A lone tyrosine lies among the aliphatic and charged side chains of a mostly helical site on the target, a CBS domain-containing protein from Nocardia. A 68-residue minibinder is modelled against this site.

Target sequence: MTTARDLMRPGAQWISKEQTVTNAARIMAARGLDALVVADENDRMCGIITYRDIVLRCLAANLPPDRTTVGMLCHSGTPRWVDSKADAAEVVETMNTNRVDHLPVVEDRQLIGTIGERDLLPYLDDQQLGAFARAHVSVN

Starting binder sequence: MDFEEALRALARGDPRPLEEYLRARGFSDEEIAAMVAQLRFEESEELQDARRRGDGRLLRELYRRHSR

Predicted structure:
């Protein structure tokens, strides 16, 4: 069985929701990461931030990145993650049901990685990948 | 320069308007390079069209090309 641990990109990192968007970009660039998992004041996961979020939700809205916190860009609602031993079918279902592009992977209460669409390539055939991608296109 | 025009220029292969926009907002050259590289792929018309059509074979090829 292919699991979340098998699919994931290892080496995820936390950032406090009180940190600035500028600091998030600095960490991602310095560490070669395309996403950070956001922690609230109780050290609980409250979201994920990507470069796309920074550009489209901070900069496009003309917010100053050095005074905008990562927490101001977090989605409202219940944060979603999967256990490292979750099978790939559960991962795909969780991402589809919650309409998320990145899914944190947790093992023994520790963040160990993230799963995005490209990480599903070894599991999904071409038809399944196409269906997944189409289901995640933003509709406005 | 507005932000939408910078993204459209990036989609056509010209990152300079977006780079100037980001530099004006205080990002370093290293941060700009990382942001531009990620957005260039994620916002490309080829990738977005493939996603809208559900073209899994093309999506796999595009991700393979980019994941060097």
């Amino acid at each position: 069985m292919t699991t979340a641990r098998d699919l994931m990109r290892p080496g995820a990192q936390w950032i406090s929701k009180e940190q600035t968007v500028t600091n998030a970009a600095r960490i991602m660039a310095a560490r070669g990461l395309d996403a950070l998992v956001v922690a609230d004041e109780n050290d609980r996961m409250c979201g994920i931030i990507t470069y796309r979020d920074i550009v489209l939700r901070c900069l496009a809205a003309n917010l100053p990145p050095d005074r905008t916190t990562v927490g101001m860009l977090c989605h409202s609602g219940t944060p979603r993650w999967v256990d490292s031993k979750a099978d790939a079918a559960e991962v795909v279902e969780t991402m589809n049901t919650n309409r998320v592009d990145h899914l944190p992977v947790v093992e023994d209460r520790q963040l160990i990685g993230t799963i995005g669409e490209r990480d599903l390539l070894p599991y999904l055939d071409d038809q399944q990948l196409g269906a997944f991608a189409r289901a995640h296109v933003s509709v406005n | 320069m507005d932000f939408e025009e910078a993204l459209r220029a990036l989609a056509r292969g010209d990152p300079r308007p977006l780079e100037e926009y980001l530099r004006a907002r205080g990002f370093s050259d290293e941060e700009i390079a990382a942001m531009v590289a990620q957005l260039r792929f994620e916002e490309s018309e080829e990738l977005q069209d493939a996603r809208r059509r559900g073209d899994g074979r093309l999506l796999r090829e595009l991700y393979r090309r980019h994941s060097r």

All structures and outcomes are computed rather than measured, with binding inferred from how the interface of each predicted complex is rated. Each step mutates the parent, meaning the best binder so far.

## Step 1: R60I

R60I, compared with the parent, produces much looser predicted binding. Binder Arg60, in helix 5, forms a salt bridge with target Asp126 and hydrogen bonds to the backbone of Leu121 and Leu124. Isoleucine rests against target Leu121, Pro122 and Leu129 but cannot make those polar links, which probably explains the loss.

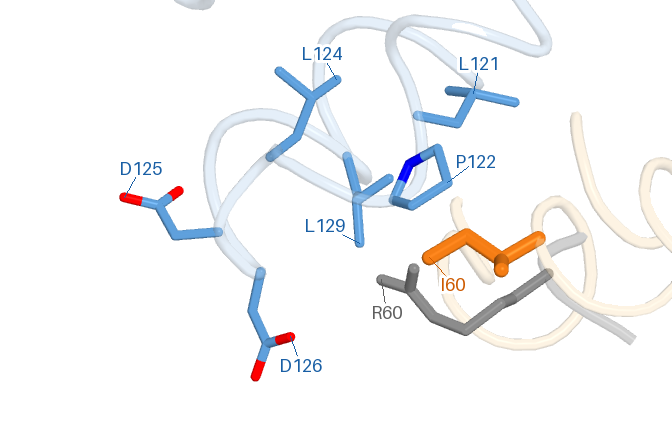
R60I beside target Leu121, Leu124 and Asp126, with the old side chain gray, the new one orange and target residues blue. These views use one predicted model apiece and draw its polar contacts as dashes; only those that persist from model to model count as bonds in the text.

## Step 2: R51M

Versus the parent, R51M is predicted to be the weaker binder. Binder Arg51, in helix 4, pairs with target Glu117 and touches Ala133. Methionine keeps Ala133 and reaches Val137, but this nonpolar contact apparently does not repay the lost salt bridge.

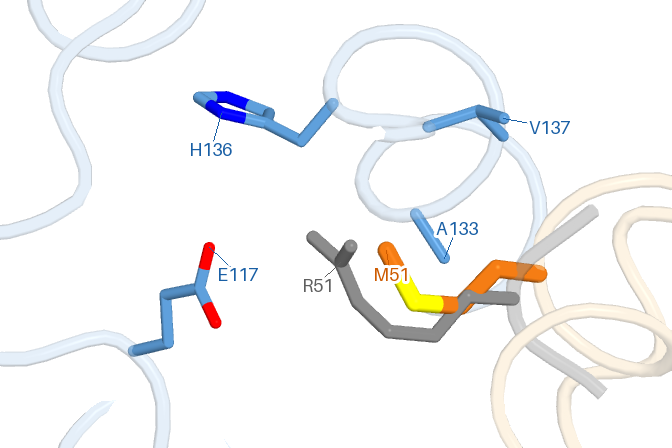
R51M with target Glu117, Ala133, His136 and Val137.

## Step 3: E31N+R60L

The prediction for E31N+R60L is much poorer binding. In helix 3, Asn31 exchanges contact with target Arg26 for a hydrogen bond to the Ala25 backbone. Binder Leu60, like isoleucine, offers only nonpolar packing. Step 1 makes it the likelier culprit, although the mutations are not separated.

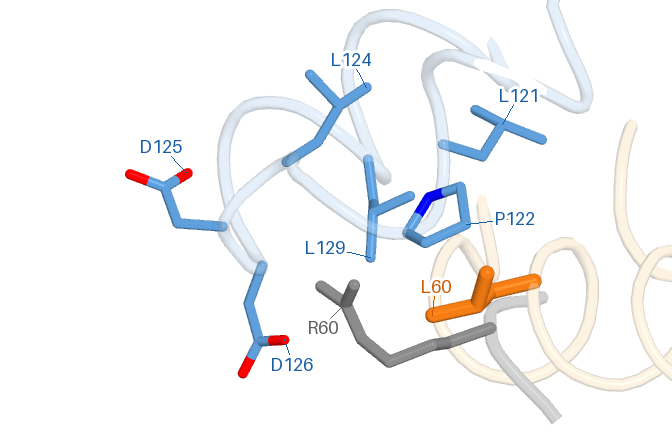
R60L with target Leu121, Pro122, Asp126 and Leu129.

## Step 4: E43L

E43L produces tighter predicted binding than the parent. Binder Glu43, in helix 3, forms a salt bridge with target Arg52, whereas leucine lies against Val55. The pose shifts, bringing binder Leu7 onto target Leu59. A nonpolar side chain may suit this hydrophobic stretch better, though the repositioning could also contribute. E43L is carried forward.

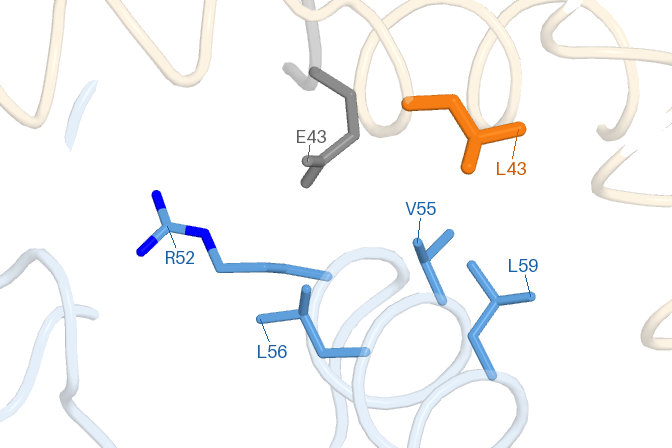
E43L with target Arg52, Val55, Leu56 and Leu59.

## Step 5: F3L+R60V

Versus the new parent, F3L+R60V is expected to be much the weaker binder. As the pose shifts, position 3 in helix 1 moves from target Ile54, Cys58 and Pro65 to Leu59 and Ala60. Binder Val60 forfeits the salt bridge and backbone hydrogen bonds, a plausible cause, while the share of F3L is unknown.

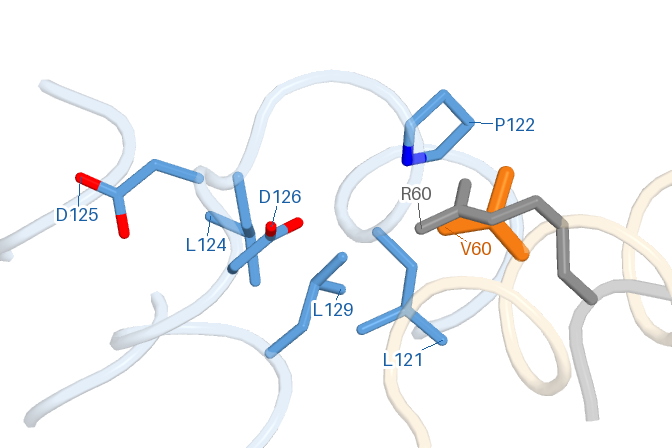
R60V with target Leu121, Pro122, Asp126 and Leu129.

## Step 6: R51V+S67F

For R51V+S67F, the computed result is poorer binding. In a shifted pose, binder Val51 meets target Ala133, Arg134, Val137 and Val139 but cannot pair with Glu117. In the binder's terminal loop, Phe67 covers target Glu117, Arg118 and Leu121, where serine only grazes Arg118. As in step 2, added packing seems not to replace a charge pair.

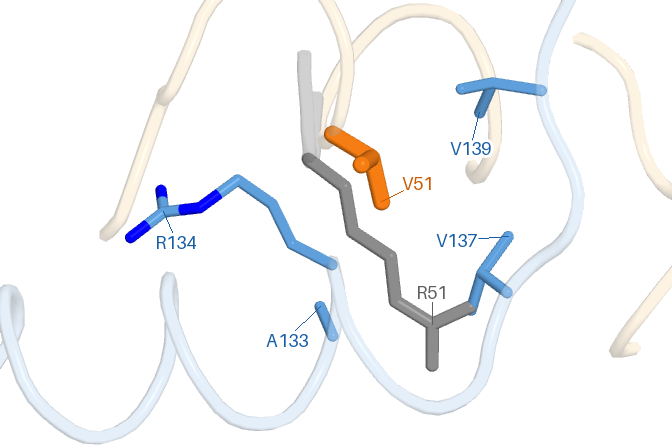
R51V with target Ala133, Arg134, Val137 and Val139, the old binder laid onto the new pose.

## Step 7: E42A+L43A

E42A+L43A gives looser modelled binding than the parent. In helix 3, Glu42 lies along target Tyr51, Arg52 and Val55, while alanine reaches only Arg52. Binder Ala43 all but loses Val55. Both truncations remove packing from one patch, so either may be responsible.

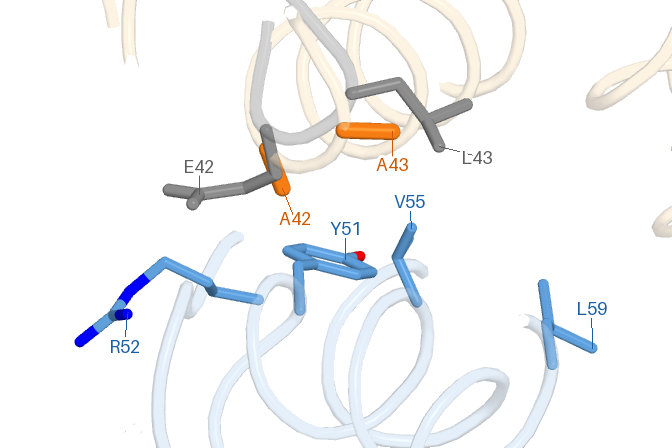
E42A+L43A with target Tyr51, Arg52, Val55 and Leu59.

## Step 8: A34R+R60A

Against the parent, A34R+R60A is predicted to be a far weaker binder. The pose shifts, and position 34 in helix 3 moves from target Ala29 to Gly32. Binder Ala60 retains only target Leu121. Binder Arg57 now pairs with target Asp126 without rescuing the design, which hints that the placement of the charge matters.

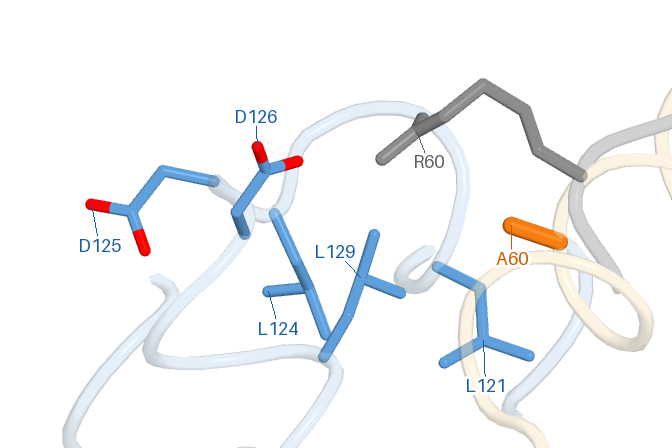
R60A with target Leu121, Leu124, Asp126 and Leu129.

## Step 9: R60K

The prediction for R60K is essentially unchanged binding. Lysine preserves the salt bridge to target Asp126, the hydrogen bond to the Leu124 backbone and the packing against Leu121 and Leu129. The bond to the Leu121 backbone thus appears dispensable, provided a long, positive side chain remains. The parent keeps arginine.

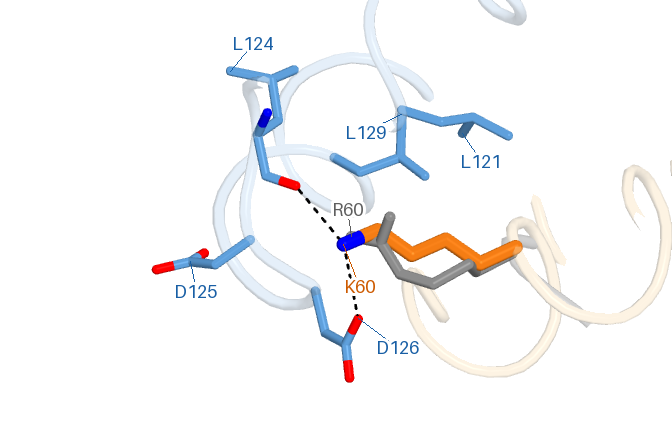
R60K with target Leu121, Leu124, Asp126 and Leu129.

## Step 10: E42W+R60K

E42W+R60K produces looser predicted binding than the parent. Binder Lys60 again holds target Asp126, but Trp42 leaves the target's Tyr51, Arg52 and Val55 and merely brushes Asp34. Since R60K alone is neutral, the tryptophan probably causes the loss, perhaps because its rigid ring cannot lie where glutamate does.

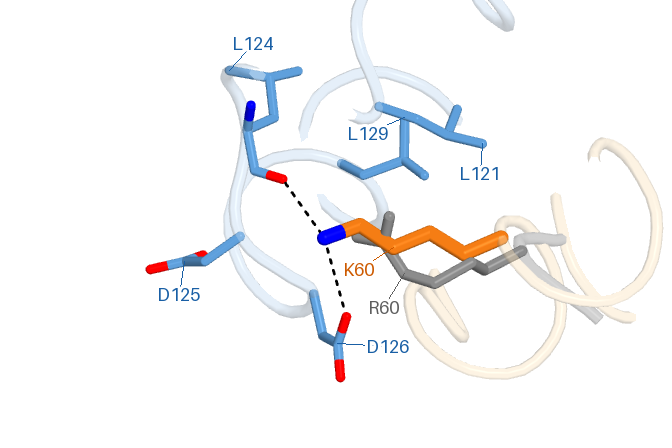
R60K in the double mutant, with target Leu124, Asp125 and Asp126.

## Step 11: E31Y+E42Y

Versus the parent, E31Y+E42Y is modelled as the weaker binder. The parent's Glu31 pairs with target Arg26 and touches Ala29 and Ala30, while tyrosine scarcely reaches Ala29. Binder Tyr42, like tryptophan, leaves its patch, only skimming target Asp34 and Arg118. Neither ring replaces the contacts it removes.

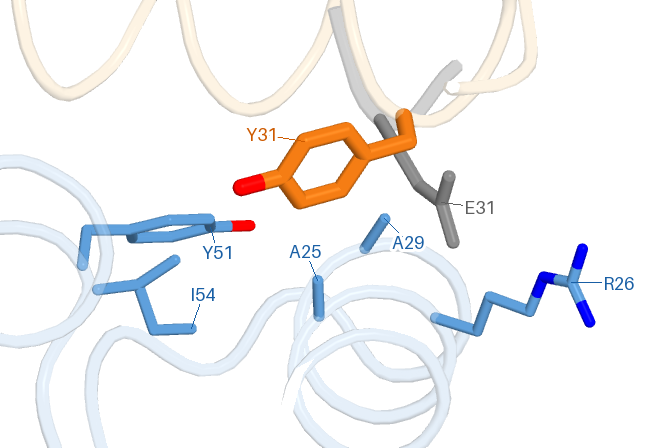
E31Y with target Arg26, Ala29 and Tyr51, the old binder laid onto the new pose.

## Step 12: E31S+R60E

For E31S+R60E, the computed result is much poorer binding. The pose shifts, and binder Ser31 trades its salt bridge for hydrogen bonds to the backbone of target Ala25 and Arg26. Binder Glu60 touches only target Leu121 and Pro122. Its carboxylate cannot donate hydrogen bonds and may be repelled by Asp126.

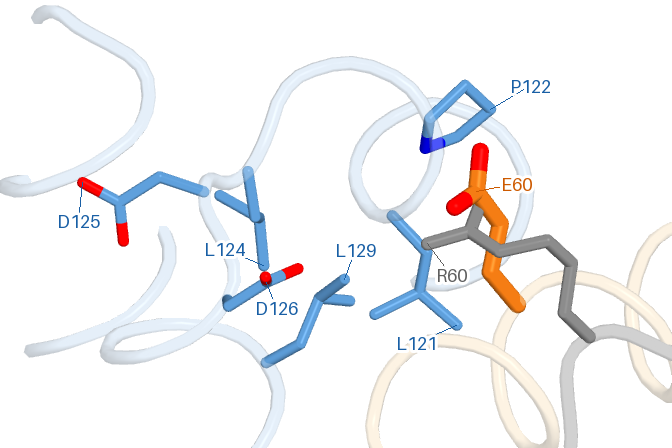
R60E with target Leu121, Pro122 and Asp126.

## Step 13: R25Y+Q38V

R25Y+Q38V gives tighter modelled binding than the parent. In helix 2, Arg25 makes polar links to target Arg26 and Asp66, whereas tyrosine settles on Leu59 and Pro65. In helix 3, Val38 keeps glutamine's contact with target Tyr51 and adds Asp34. Better hydrophobic packing is a reasonable explanation, but neither mutation can be credited alone. Both are carried forward.

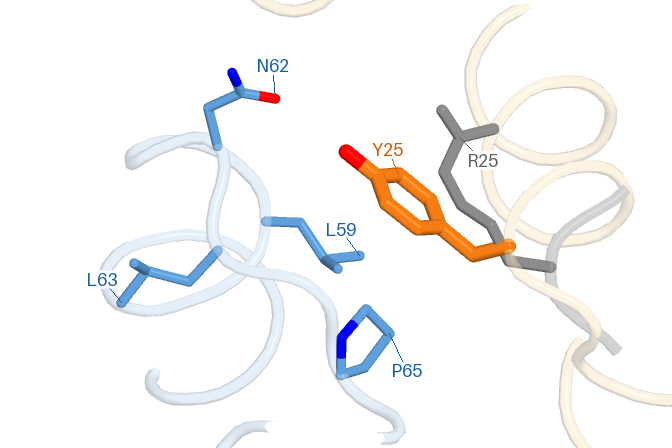
R25Y with target Leu59, Asn62, Leu63 and Pro65, the old binder laid onto the new pose.

## Step 14: E31G

Against this parent, E31G is expected to be the weaker binder. Glycine abolishes the salt bridge to target Arg26 and hardly meets Ala29 or Tyr51. The missing side chain probably accounts for the loss, and glycine's flexibility may also destabilize helix 3.

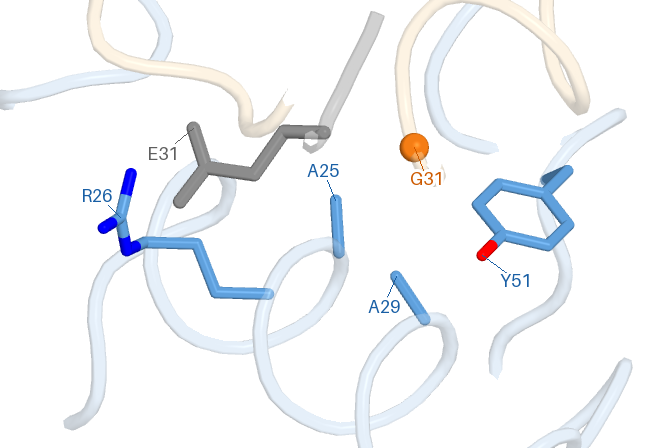
E31G with target Ala25, Arg26, Ala29 and Tyr51.

## Step 15: F27W+M35F

The prediction for F27W+M35F is much poorer binding. Binder Phe27, in a loop, spans target Ala25 and Pro65, while tryptophan gives up Pro65 for Arg26 and Ala29. In helix 3, Phe35 keeps target Tyr51 and adds Ala25 and Ala29. Binder Phe3 loses target Val55 and binder Tyr25 loses target Leu59, so the larger rings may disturb neighbouring packing.

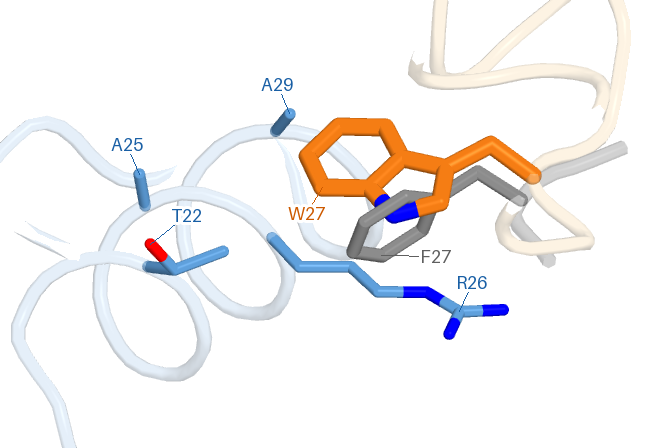
F27W with target Thr22, Ala25, Arg26 and Ala29, the old binder laid onto the new pose.

## Step 16: L39M+R52Q

L39M+R52Q produces far looser predicted binding than the parent. In helix 3, Met39 retains target Arg52 and Val55 but exchanges Tyr51 for Leu56. The binder's own Arg52, in helix 4, rests on target Val137, which glutamine only just reaches. These modest changes do not explain so large a loss.

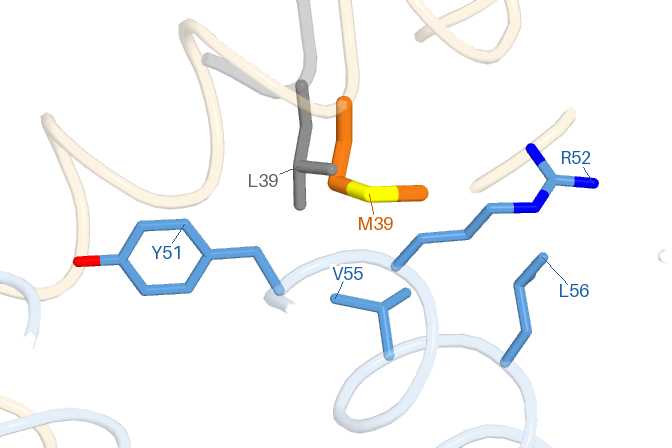
L39M with target Tyr51, Arg52, Val55 and Leu56.

## Step 17: G56N

Versus the parent, G56N is predicted to be much the weaker binder. Gly56, in helix 5, lightly touches target Asp126, Leu129 and Gly130. Asparagine presses against Asp126 and Leu129 and hydrogen bonds to the Asp126 backbone. These added contacts do not account for the result, though the close approach may leave little room for a side chain.

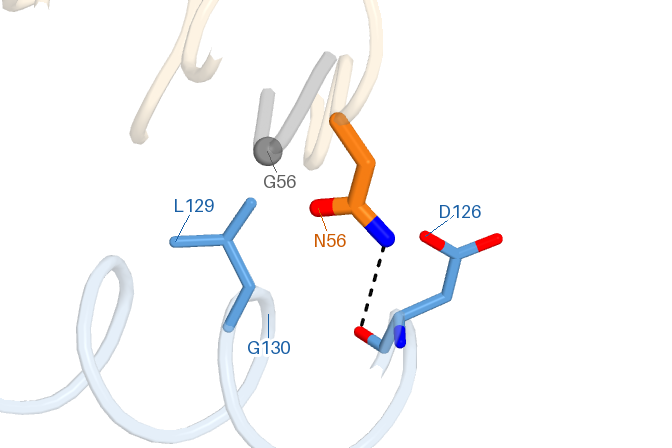
G56N with target Asp126, Leu129 and Gly130.

## The resulting design

The best design carries R25Y+Q38V+E43L. It is predicted to bind far better than the start, and its interface is modelled with confidence.

Final binder sequence: MDFEEALRALARGDPRPLEEYLRAYGFSDEEIAAMVAVLRFELSEELQDARRRGDGRLLRELYRRHSR

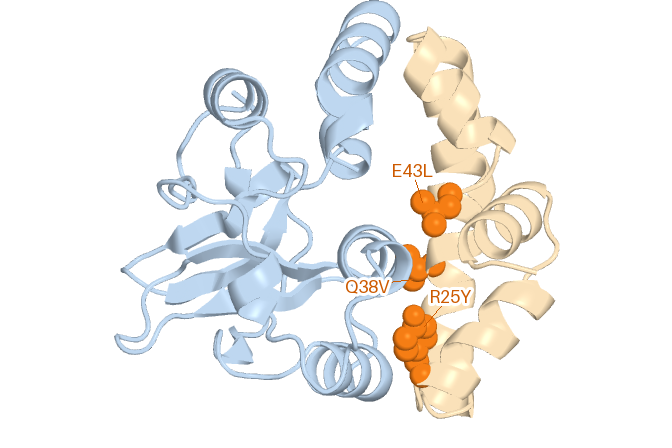
The final complex, with the target pale blue, the binder pale orange and the side chains of R25Y+Q38V+E43L as orange spheres.

The predictions favor a binder with a hydrophobic face over target Tyr51, Val55, Leu59 and Pro65. Leucine is preferred at binder position 43, where it finally rests against target Arg52, and Tyr25 and Val38 are favored as a pair. Binder Phe3, Phe27, Met35 and Leu39 complete this face, although their replacements are tested only alongside other mutations.

Around that face, the predictions favor well-placed charges. The clearest is arginine or lysine at binder position 60, reaching target Asp126 and the nearby backbone. Binder Arg51 opposite target Glu117 and binder Glu31 opposite target Arg26 also appear worth keeping, as does glycine at position 56. The changes to avoid are nonpolar or acidic residues at 60, nonpolar residues at 51 and, on the evidence of paired mutations, large rings at 42 or extra bulk at 27 and 35 together.